Side-chain replacements in a nanobody against a HAD family hydrolase

The target was a HAD family hydrolase from Chloroflexota.

Target sequence: MNIYFDCDYTLITWDGKLRPKVEDTFRKLKEDGHDIYVWSGVGIRWLEVRRHNLEQYVTDCFHKPLFDYERKMQEFGIDPRPDIIVDDYLEITRFFGGIRITPYVYEKLDDRDMDKVYQFISSVSSNQRPDFTLNS

Starting nanobody, numbered sequentially rather than by an antibody scheme: EVQLVESGGGLVQPGGSLRLSCAASGFNVIDYIMSWVRQAPGKGLEWVSYITDYDGITNYADSVKGRFTISRDNSKNTLYLQMNSLRAEDTASYYCARHDRFDPGDVVWGQGTLVTVSS

Modelled complex:
């Protein structure tokens, strides 16, 4: 699947500190065969990805649409389309489909919401039925 | 003009309680992530609590969890911090801050209110 993560308040605090278990989650998602993208309304965040040594896991970074999503996807050149998004903002998760995560505003080292994100994505992937189950 | 004005600080004995207020103007508190941050004398900033925009999910630093409660009154456009079971180590200047969900670098700070916990 193509999995898009919001940057601020999803992966990092307001001042750029990395949420616990982000690297572990990205590593496991890559091992499971997913592609990981980072997008942000602030802009293209390769600098933040590199600052936290995450570039090996991230396939691409995009400017995130904040409104008029289908048109902005084309305008910003966002490809592939998200299969699941992870974002602290509820409305965008409703539009694209995905997980609303609790905002990570200040560093809290016992935060484990990234483990819940991995578990959810894992459960959705394992529930796919093979085509042959219909009358193989 | 966007402003935050804290009040309610003062001198209190250990085990006592105080309620801090943060009056906001130029914006609605429900539209932003709001936080309390403190600075003890000669120390760096330490975050205390925050409340999320709209759905009001709260979070607390371990040092205050179970003793402090963040809340807001949207009709008065005011953020609160209820501080119970106060300790000497809670002595600090307390600041409220506004965080923008869509522009995290846009942080607005108040001027602070001093809390002194002393026997």

All structures, and every verdict on whether binding rose, fell or held steady, came from computation rather than measurement.

Trial 1 made the replacement H99L in CDR3, where the histidine lay against target W14, V105 and Y106 and hydrogen-bonded to Y106. Predicted binding was reduced relative to the starting design. Leucine still touched W14 and Y106 but lost the hydrogen bond and the V105 contact. Binder V37 also parted from Y106, and binder D100 lost its backbone hydrogen bond to target Y9, although binder R101 now touched Y9. A purely hydrophobic side chain apparently could not stand in for the polar ring.

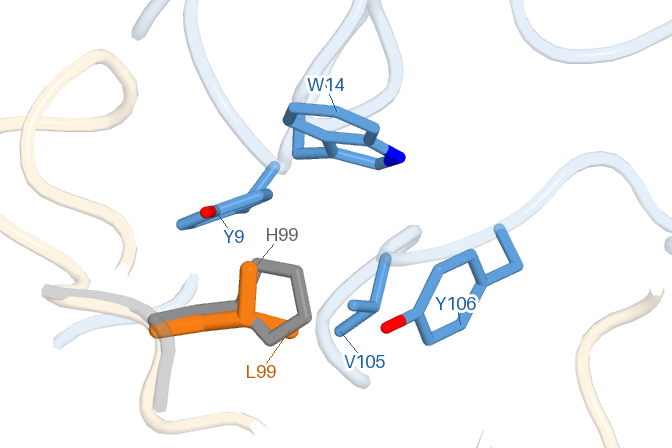
H99L beside target Y9, W14, V105 and Y106, with the old side chain in gray, the new one in orange and target residues in blue. Only one of the repeated predictions is pictured each time, with dashes for its possible hydrogen bonds; the text counts only contacts that most of the models share.

Trial 2 tested D100S on the starting design. This CDR3 aspartate hydrogen-bonded to target Y9 through its backbone. Predicted binding was essentially unchanged, and the replacement was not kept. Serine made the same bond, which suggested that the main chain mattered more here than the side chain or its charge.

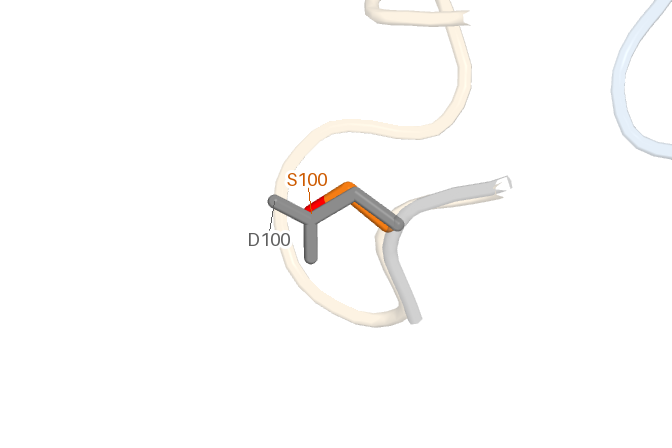
D100S, with no target residue near enough to be drawn.

Trial 3 introduced P104A at a CDR3 proline that rested against target D8, Y9 and W14. The replacement was computed to be favorable, giving a new best design so far. Alanine retained those contacts, while neighboring binder D103 came against target V42 and also approached the like charge of D8. A smaller residue without proline's backbone constraint may have let the loop settle more closely onto the target.

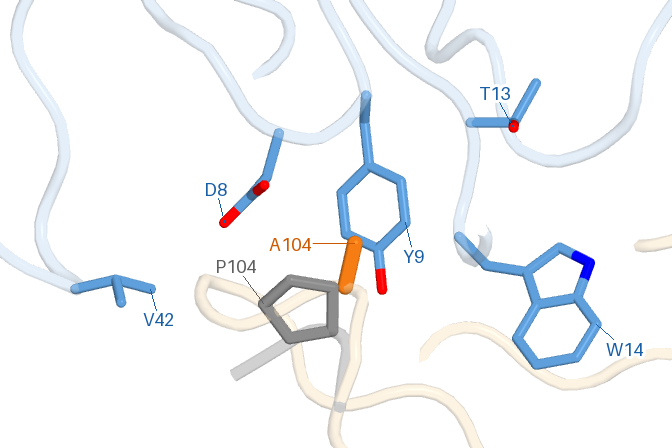
P104A among target D8, Y9, T13, W14 and V42.

Trial 4 added T52I to the P104A design. The threonine, in CDR2, touched target P103. Predicted binding stayed about the same, so threonine was retained. Isoleucine met the same proline and found no further partner, so its extra hydrophobic bulk seemed to have little to act on.

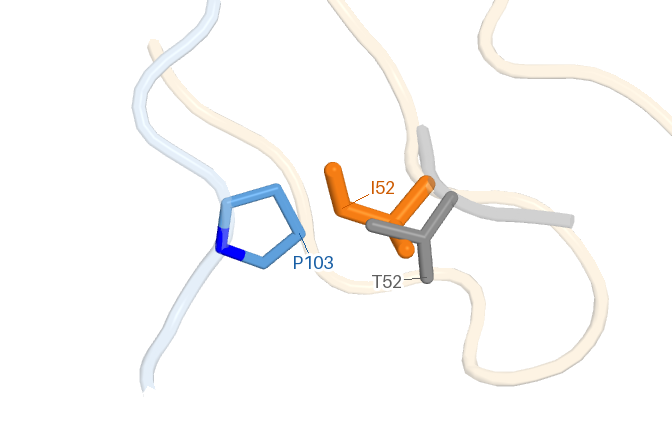
T52I next to target P103.

Trial 5 combined I57V/R101A. In CDR2, I57 only grazed target R100. In CDR3, R101 lay against target D88 and Y89, forming a salt bridge with D88 and a hydrogen bond to its backbone. The pair was computed to be unfavorable. V57 remained marginal, and A101 merely brushed target Y9 and D88. Losing the arginine's reach and charge pairing was the likelier cause, though neither replacement was tested alone.

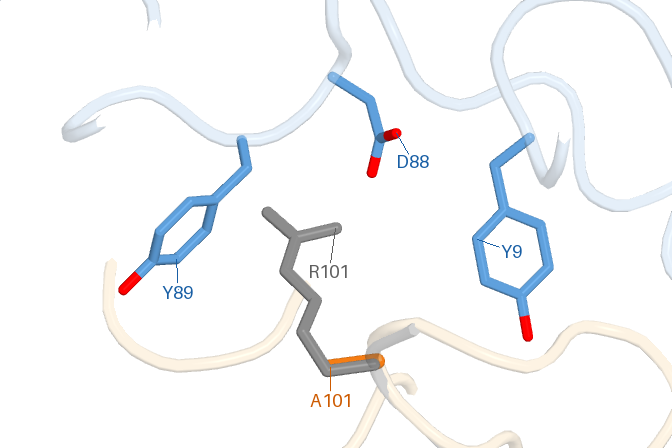
R101A with target Y9, D88 and Y89.

Trial 6 made R101G/D103I in CDR3, replacing the arginine paired with target D88 and the aspartate that touched target V42 near D8. Predicted binding was greatly reduced. The nanobody could not be placed reliably on the target, so there were no new contacts to interpret. Loss of the salt bridge, added flexibility from glycine and the branched isoleucine could each have contributed.

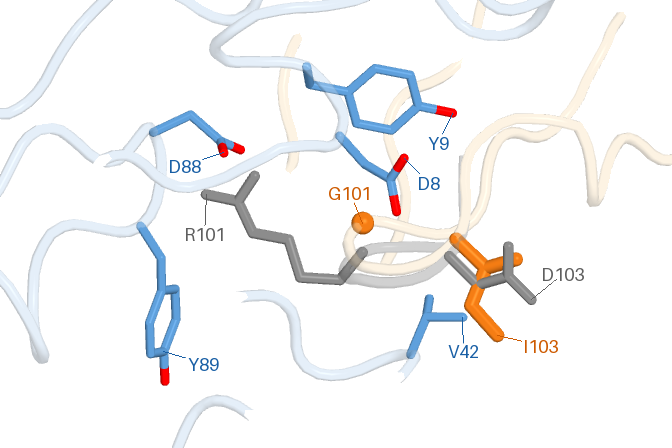
R101G/D103I with target D8, Y9, V42, D88 and Y89.

In trial 7, R101V/G105M changed the same arginine along with a CDR3 glycine that skimmed target W14. The combination reduced predicted binding. Valine kept contact with target Y89 but none with D88, and methionine engaged W14 no more than glycine had. Hydrophobic contact seemed a poor substitute for the salt bridge, although a cost from the methionine could not be excluded.

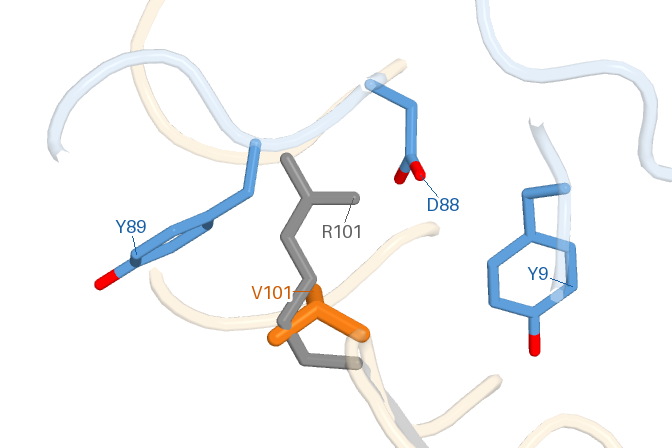
R101V near target Y9, D88 and Y89.

Trial 8 examined Y50F in CDR2. The tyrosine lay against target V105 and Y106 and hydrogen-bonded to the backbone of target P103. The replacement was computed to be roughly neutral and was not carried forward. Phenylalanine kept only the V105 contact, and binder R101 lost its hydrogen bond to the target D88 backbone. Neither hydrogen bond appeared essential in this setting.

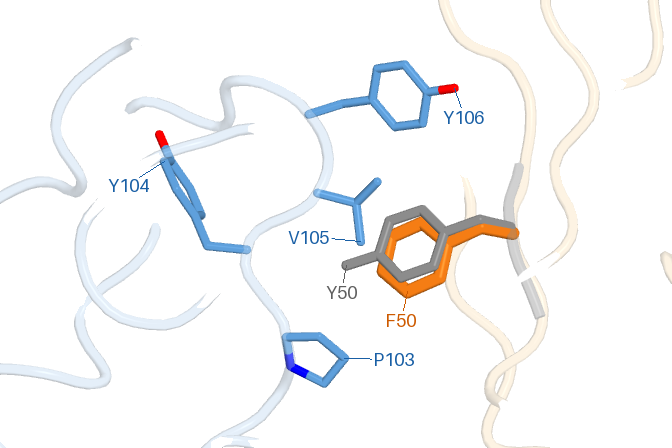
Y50F alongside target P103, Y104, V105 and Y106.

Trial 9 paired T52E/G105L, at the CDR2 threonine touching target P103 and the CDR3 glycine at the edge of target W14. Predicted binding was reduced. E52 kept the P103 contact and formed a salt bridge with target R100, while L105 made no lasting contact. However, binder D55 lost its own bridge to R100, and binder D62 lost its bridge to target K108. The glutamate may have competed with an existing charge pair instead of adding to it, but its effect was not separated from the leucine's.

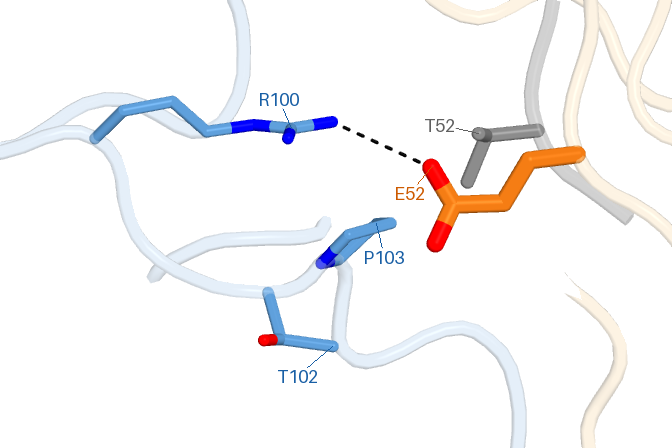
T52E with target R100, T102 and P103.

Trial 10 placed V107K in CDR3, where the valine sat against target W14. This was computed to be strongly unfavorable. Lysine still touched W14 and little else shifted, so the contacts alone did not explain the size of the loss. One plausible cost was holding a charged group, partly shielded from water, beside the tryptophan without an acidic partner.

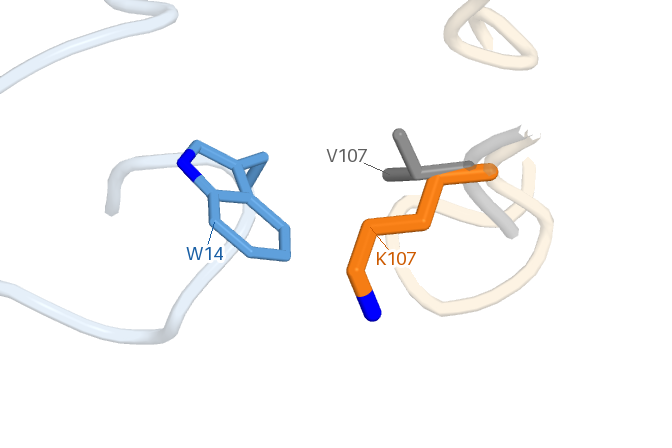
V107K beside target W14.

Trial 11 tried H99Y at the histidine nestled among target W14, V105 and Y106. Predicted binding was sharply reduced, and no dependable model of the complex emerged. Tyrosine can also form hydrogen bonds, but it is longer than histidine and may not have fitted. Together with the leucine result, this suggested that both size and polarity mattered here.

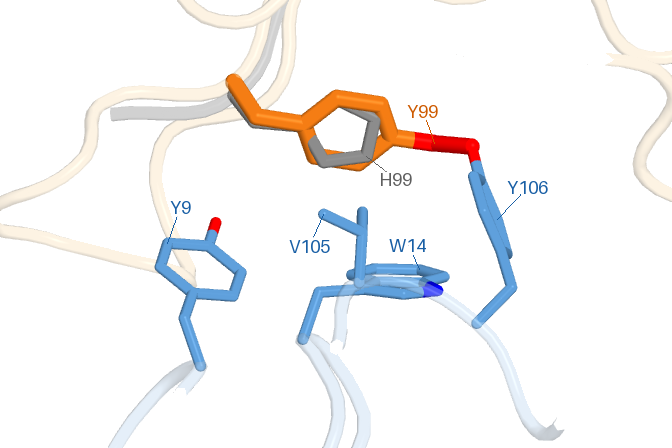
H99Y with target Y9, W14, V105 and Y106.

Trial 12 made I57E/H99R, changing the CDR2 isoleucine on the fringe of target R100 and the histidine bonded to target Y106. The pair was computed to be highly unfavorable. The bound arrangement was too uncertain for contacts to be assigned. A long, charged arginine fitting badly among aromatic rings would agree with the other results at binder position 99, though the glutamate may have shared the blame.

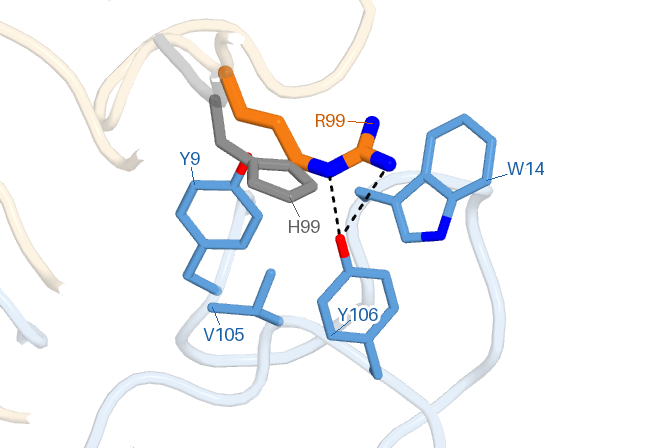
H99R with target Y9, W14, V105 and Y106.

Trial 13 altered adjacent CDR3 residues with R101H/F102Y. The arginine engaged target D88 and Y89, and the phenylalanine lay against target L66 and Y89. Together the replacements reduced predicted binding. H101 only brushed target Y9, and Y102 held on to L66 but not Y89. Histidine, shorter and mostly uncharged, probably could not sustain the pairing with D88. What the added tyrosine hydroxyl did by itself remained unknown.

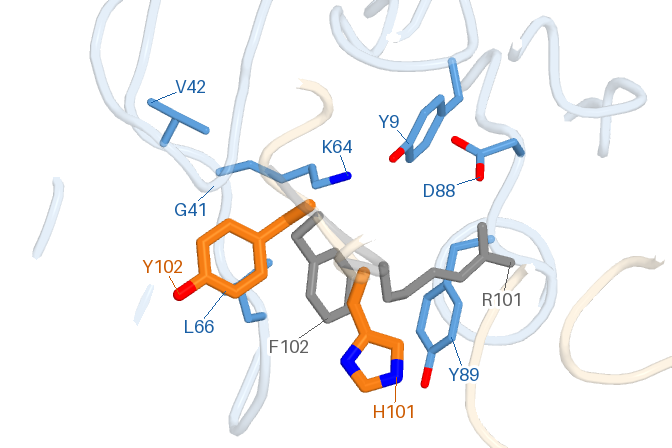
R101H/F102Y amid target residues including Y9, L66, D88 and Y89.

In trial 14, A104K replaced the CDR3 alanine seated against target D8, Y9 and W14. Predicted binding was reduced by a large margin. Lysine kept those contacts, reached target I12 and hydrogen-bonded to the W14 backbone, but it also came close to the positive charge of target R45. Repulsion and crowding probably outweighed the added contacts, consistent with alanine's earlier advantage over proline.

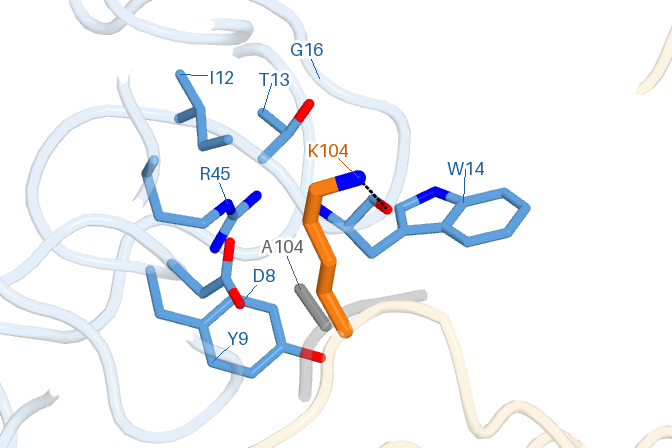
A104K amid target residues including D8, Y9, I12, W14 and R45.

Trial 15 tested D103E/A104P, lengthening the aspartate that touched target V42 and restoring proline where alanine met target D8, Y9 and W14. The combination was computed to be very unfavorable. E103 had no stable contact with the target, and the proline touched D8, Y9 and V42 but not W14. The reversal presumably gave up the gain from trial 3, and the longer acid may have unsettled the loop further.

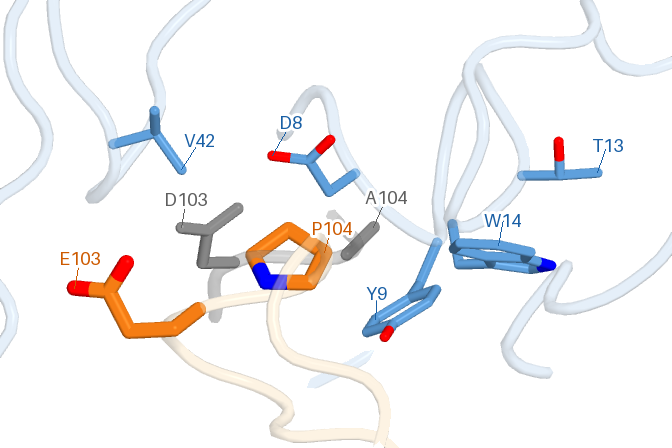
D103E/A104P with target D8, Y9, T13, W14 and V42.

Trial 16 introduced T52S/I57F into CDR2 of the best design so far, which still carried only P104A. T52 touched target P103, and I57 scarcely reached target R100. Predicted binding was improved, and both replacements were kept. F57 lay against target T102 and P103, while S52 drew back to a glancing contact with P103. Binder R101 lost its hydrogen bond to the target D88 backbone, and binder D103 no longer sat near target D8. Aromatic rings stack well on proline, and serine may have made room for this one, but the credit could not be divided.

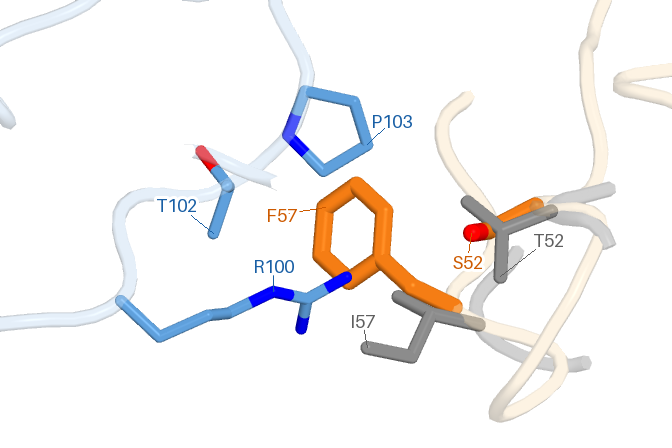
T52S/I57F beside target R100, T102 and P103.

Trial 17 applied Y50F/A97Y to that new design. Y50 bonded to the target P103 backbone and touched target V105 and Y106, while A97, at the base of CDR3, had only faint contact with Y106. The pair was computed to be unfavorable. F50 lost the hydrogen bond but lay against P103, V105 and Y106, and Y97 gained no firmer hold on Y106. Since Y50F alone had been neutral, the bulk of Y97 was the likelier cause, although CDR2 had changed since that comparison.

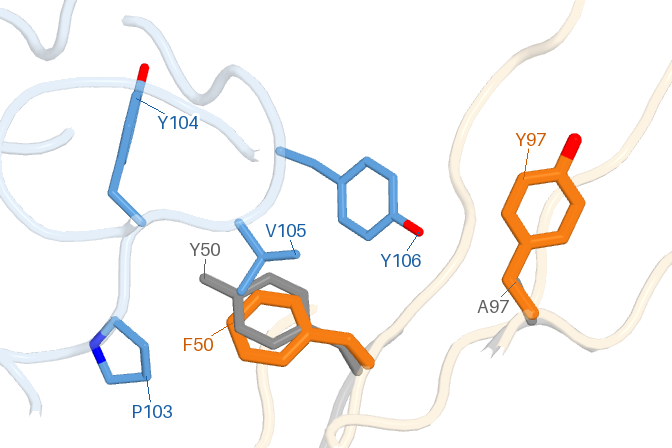
Y50F/A97Y with target P103, Y104, V105 and Y106.

Trial 18 made N28T/S35A in CDR1. N28 had no consistent contact with the target, whereas S35 touched target Y106 and hydrogen-bonded to it. The pair improved predicted binding and was kept. T28 likewise found no steady partner, and A35 stayed against Y106 without the hydrogen bond. With binder H99 still bonding to that tyrosine, a small nonpolar neighbor may have suited its ring better, though an indirect effect of N28T remained possible.

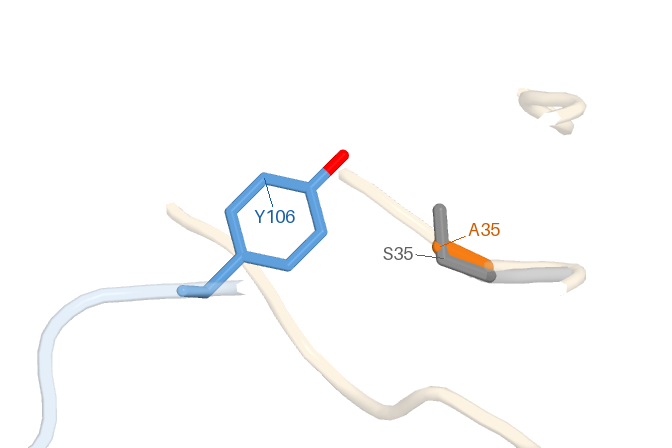
S35A next to target Y106.

The best design overall came from trial 18 and carried N28T/S35A/T52S/I57F/P104A. Its predicted binding was greatly improved over the starting nanobody, and its interface was modelled with confidence.

Final sequence: EVQLVESGGGLVQPGGSLRLSCAASGFTVIDYIMAWVRQAPGKGLEWVSYISDYDGFTNYADSVKGRFTISRDNSKNTLYLQMNSLRAEDTASYYCARHDRFDAGDVVWGQGTLVTVSS

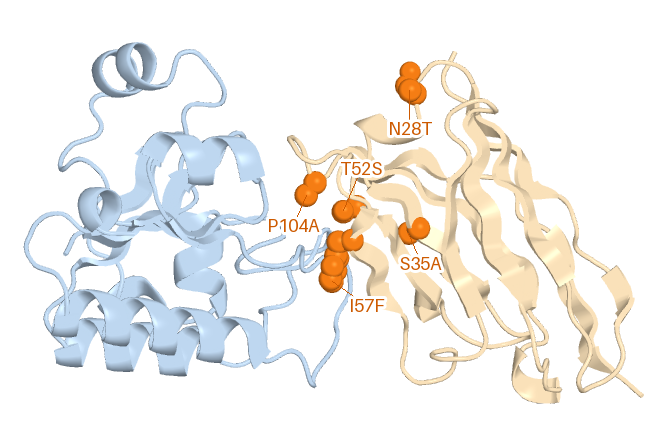
The whole final complex, with the target in pale blue, the binder in pale orange and the side chains that differ from the start as orange spheres.

Taken together, the predictions favored a binder that fitted closely around target Y9, W14, V105 and Y106. In CDR3, this meant a compact, hydrogen-bonding histidine at 99, a small alanine at 104 and a nonpolar valine at 107. They also favored a long, positive arginine at 101 for target D88, with binder F102 against target L66 and Y89. Every design lacking that arginine had reduced predicted binding, although each also carried a second replacement. Binder position 100 acted through its backbone and tolerated serine.

Outside CDR3, the predictions favored alanine at binder position 35 against target Y106, and an aromatic ring at 57 over target T102 and P103 with a small residue at 52, all on the evidence of paired replacements. Position 50 accepted tyrosine or phenylalanine when changed alone. Binder I33, V37, W47 and N59 supplied further packing, and binder D55 and D62 paired with target R100 and K108, but none of these was varied.

The predictions argued against lysine at binder positions 104 and 107, a return to proline at 104, larger or purely hydrophobic residues at 99, and giving up R101. Less certainly, they disfavored bulk at 97 or 105, replacing D103, and an acid at 52 that competed with D55. A new hydrogen bond or salt bridge was not enough to improve predicted binding, and the fit of each side chain's size and charge to its surroundings appeared to matter more.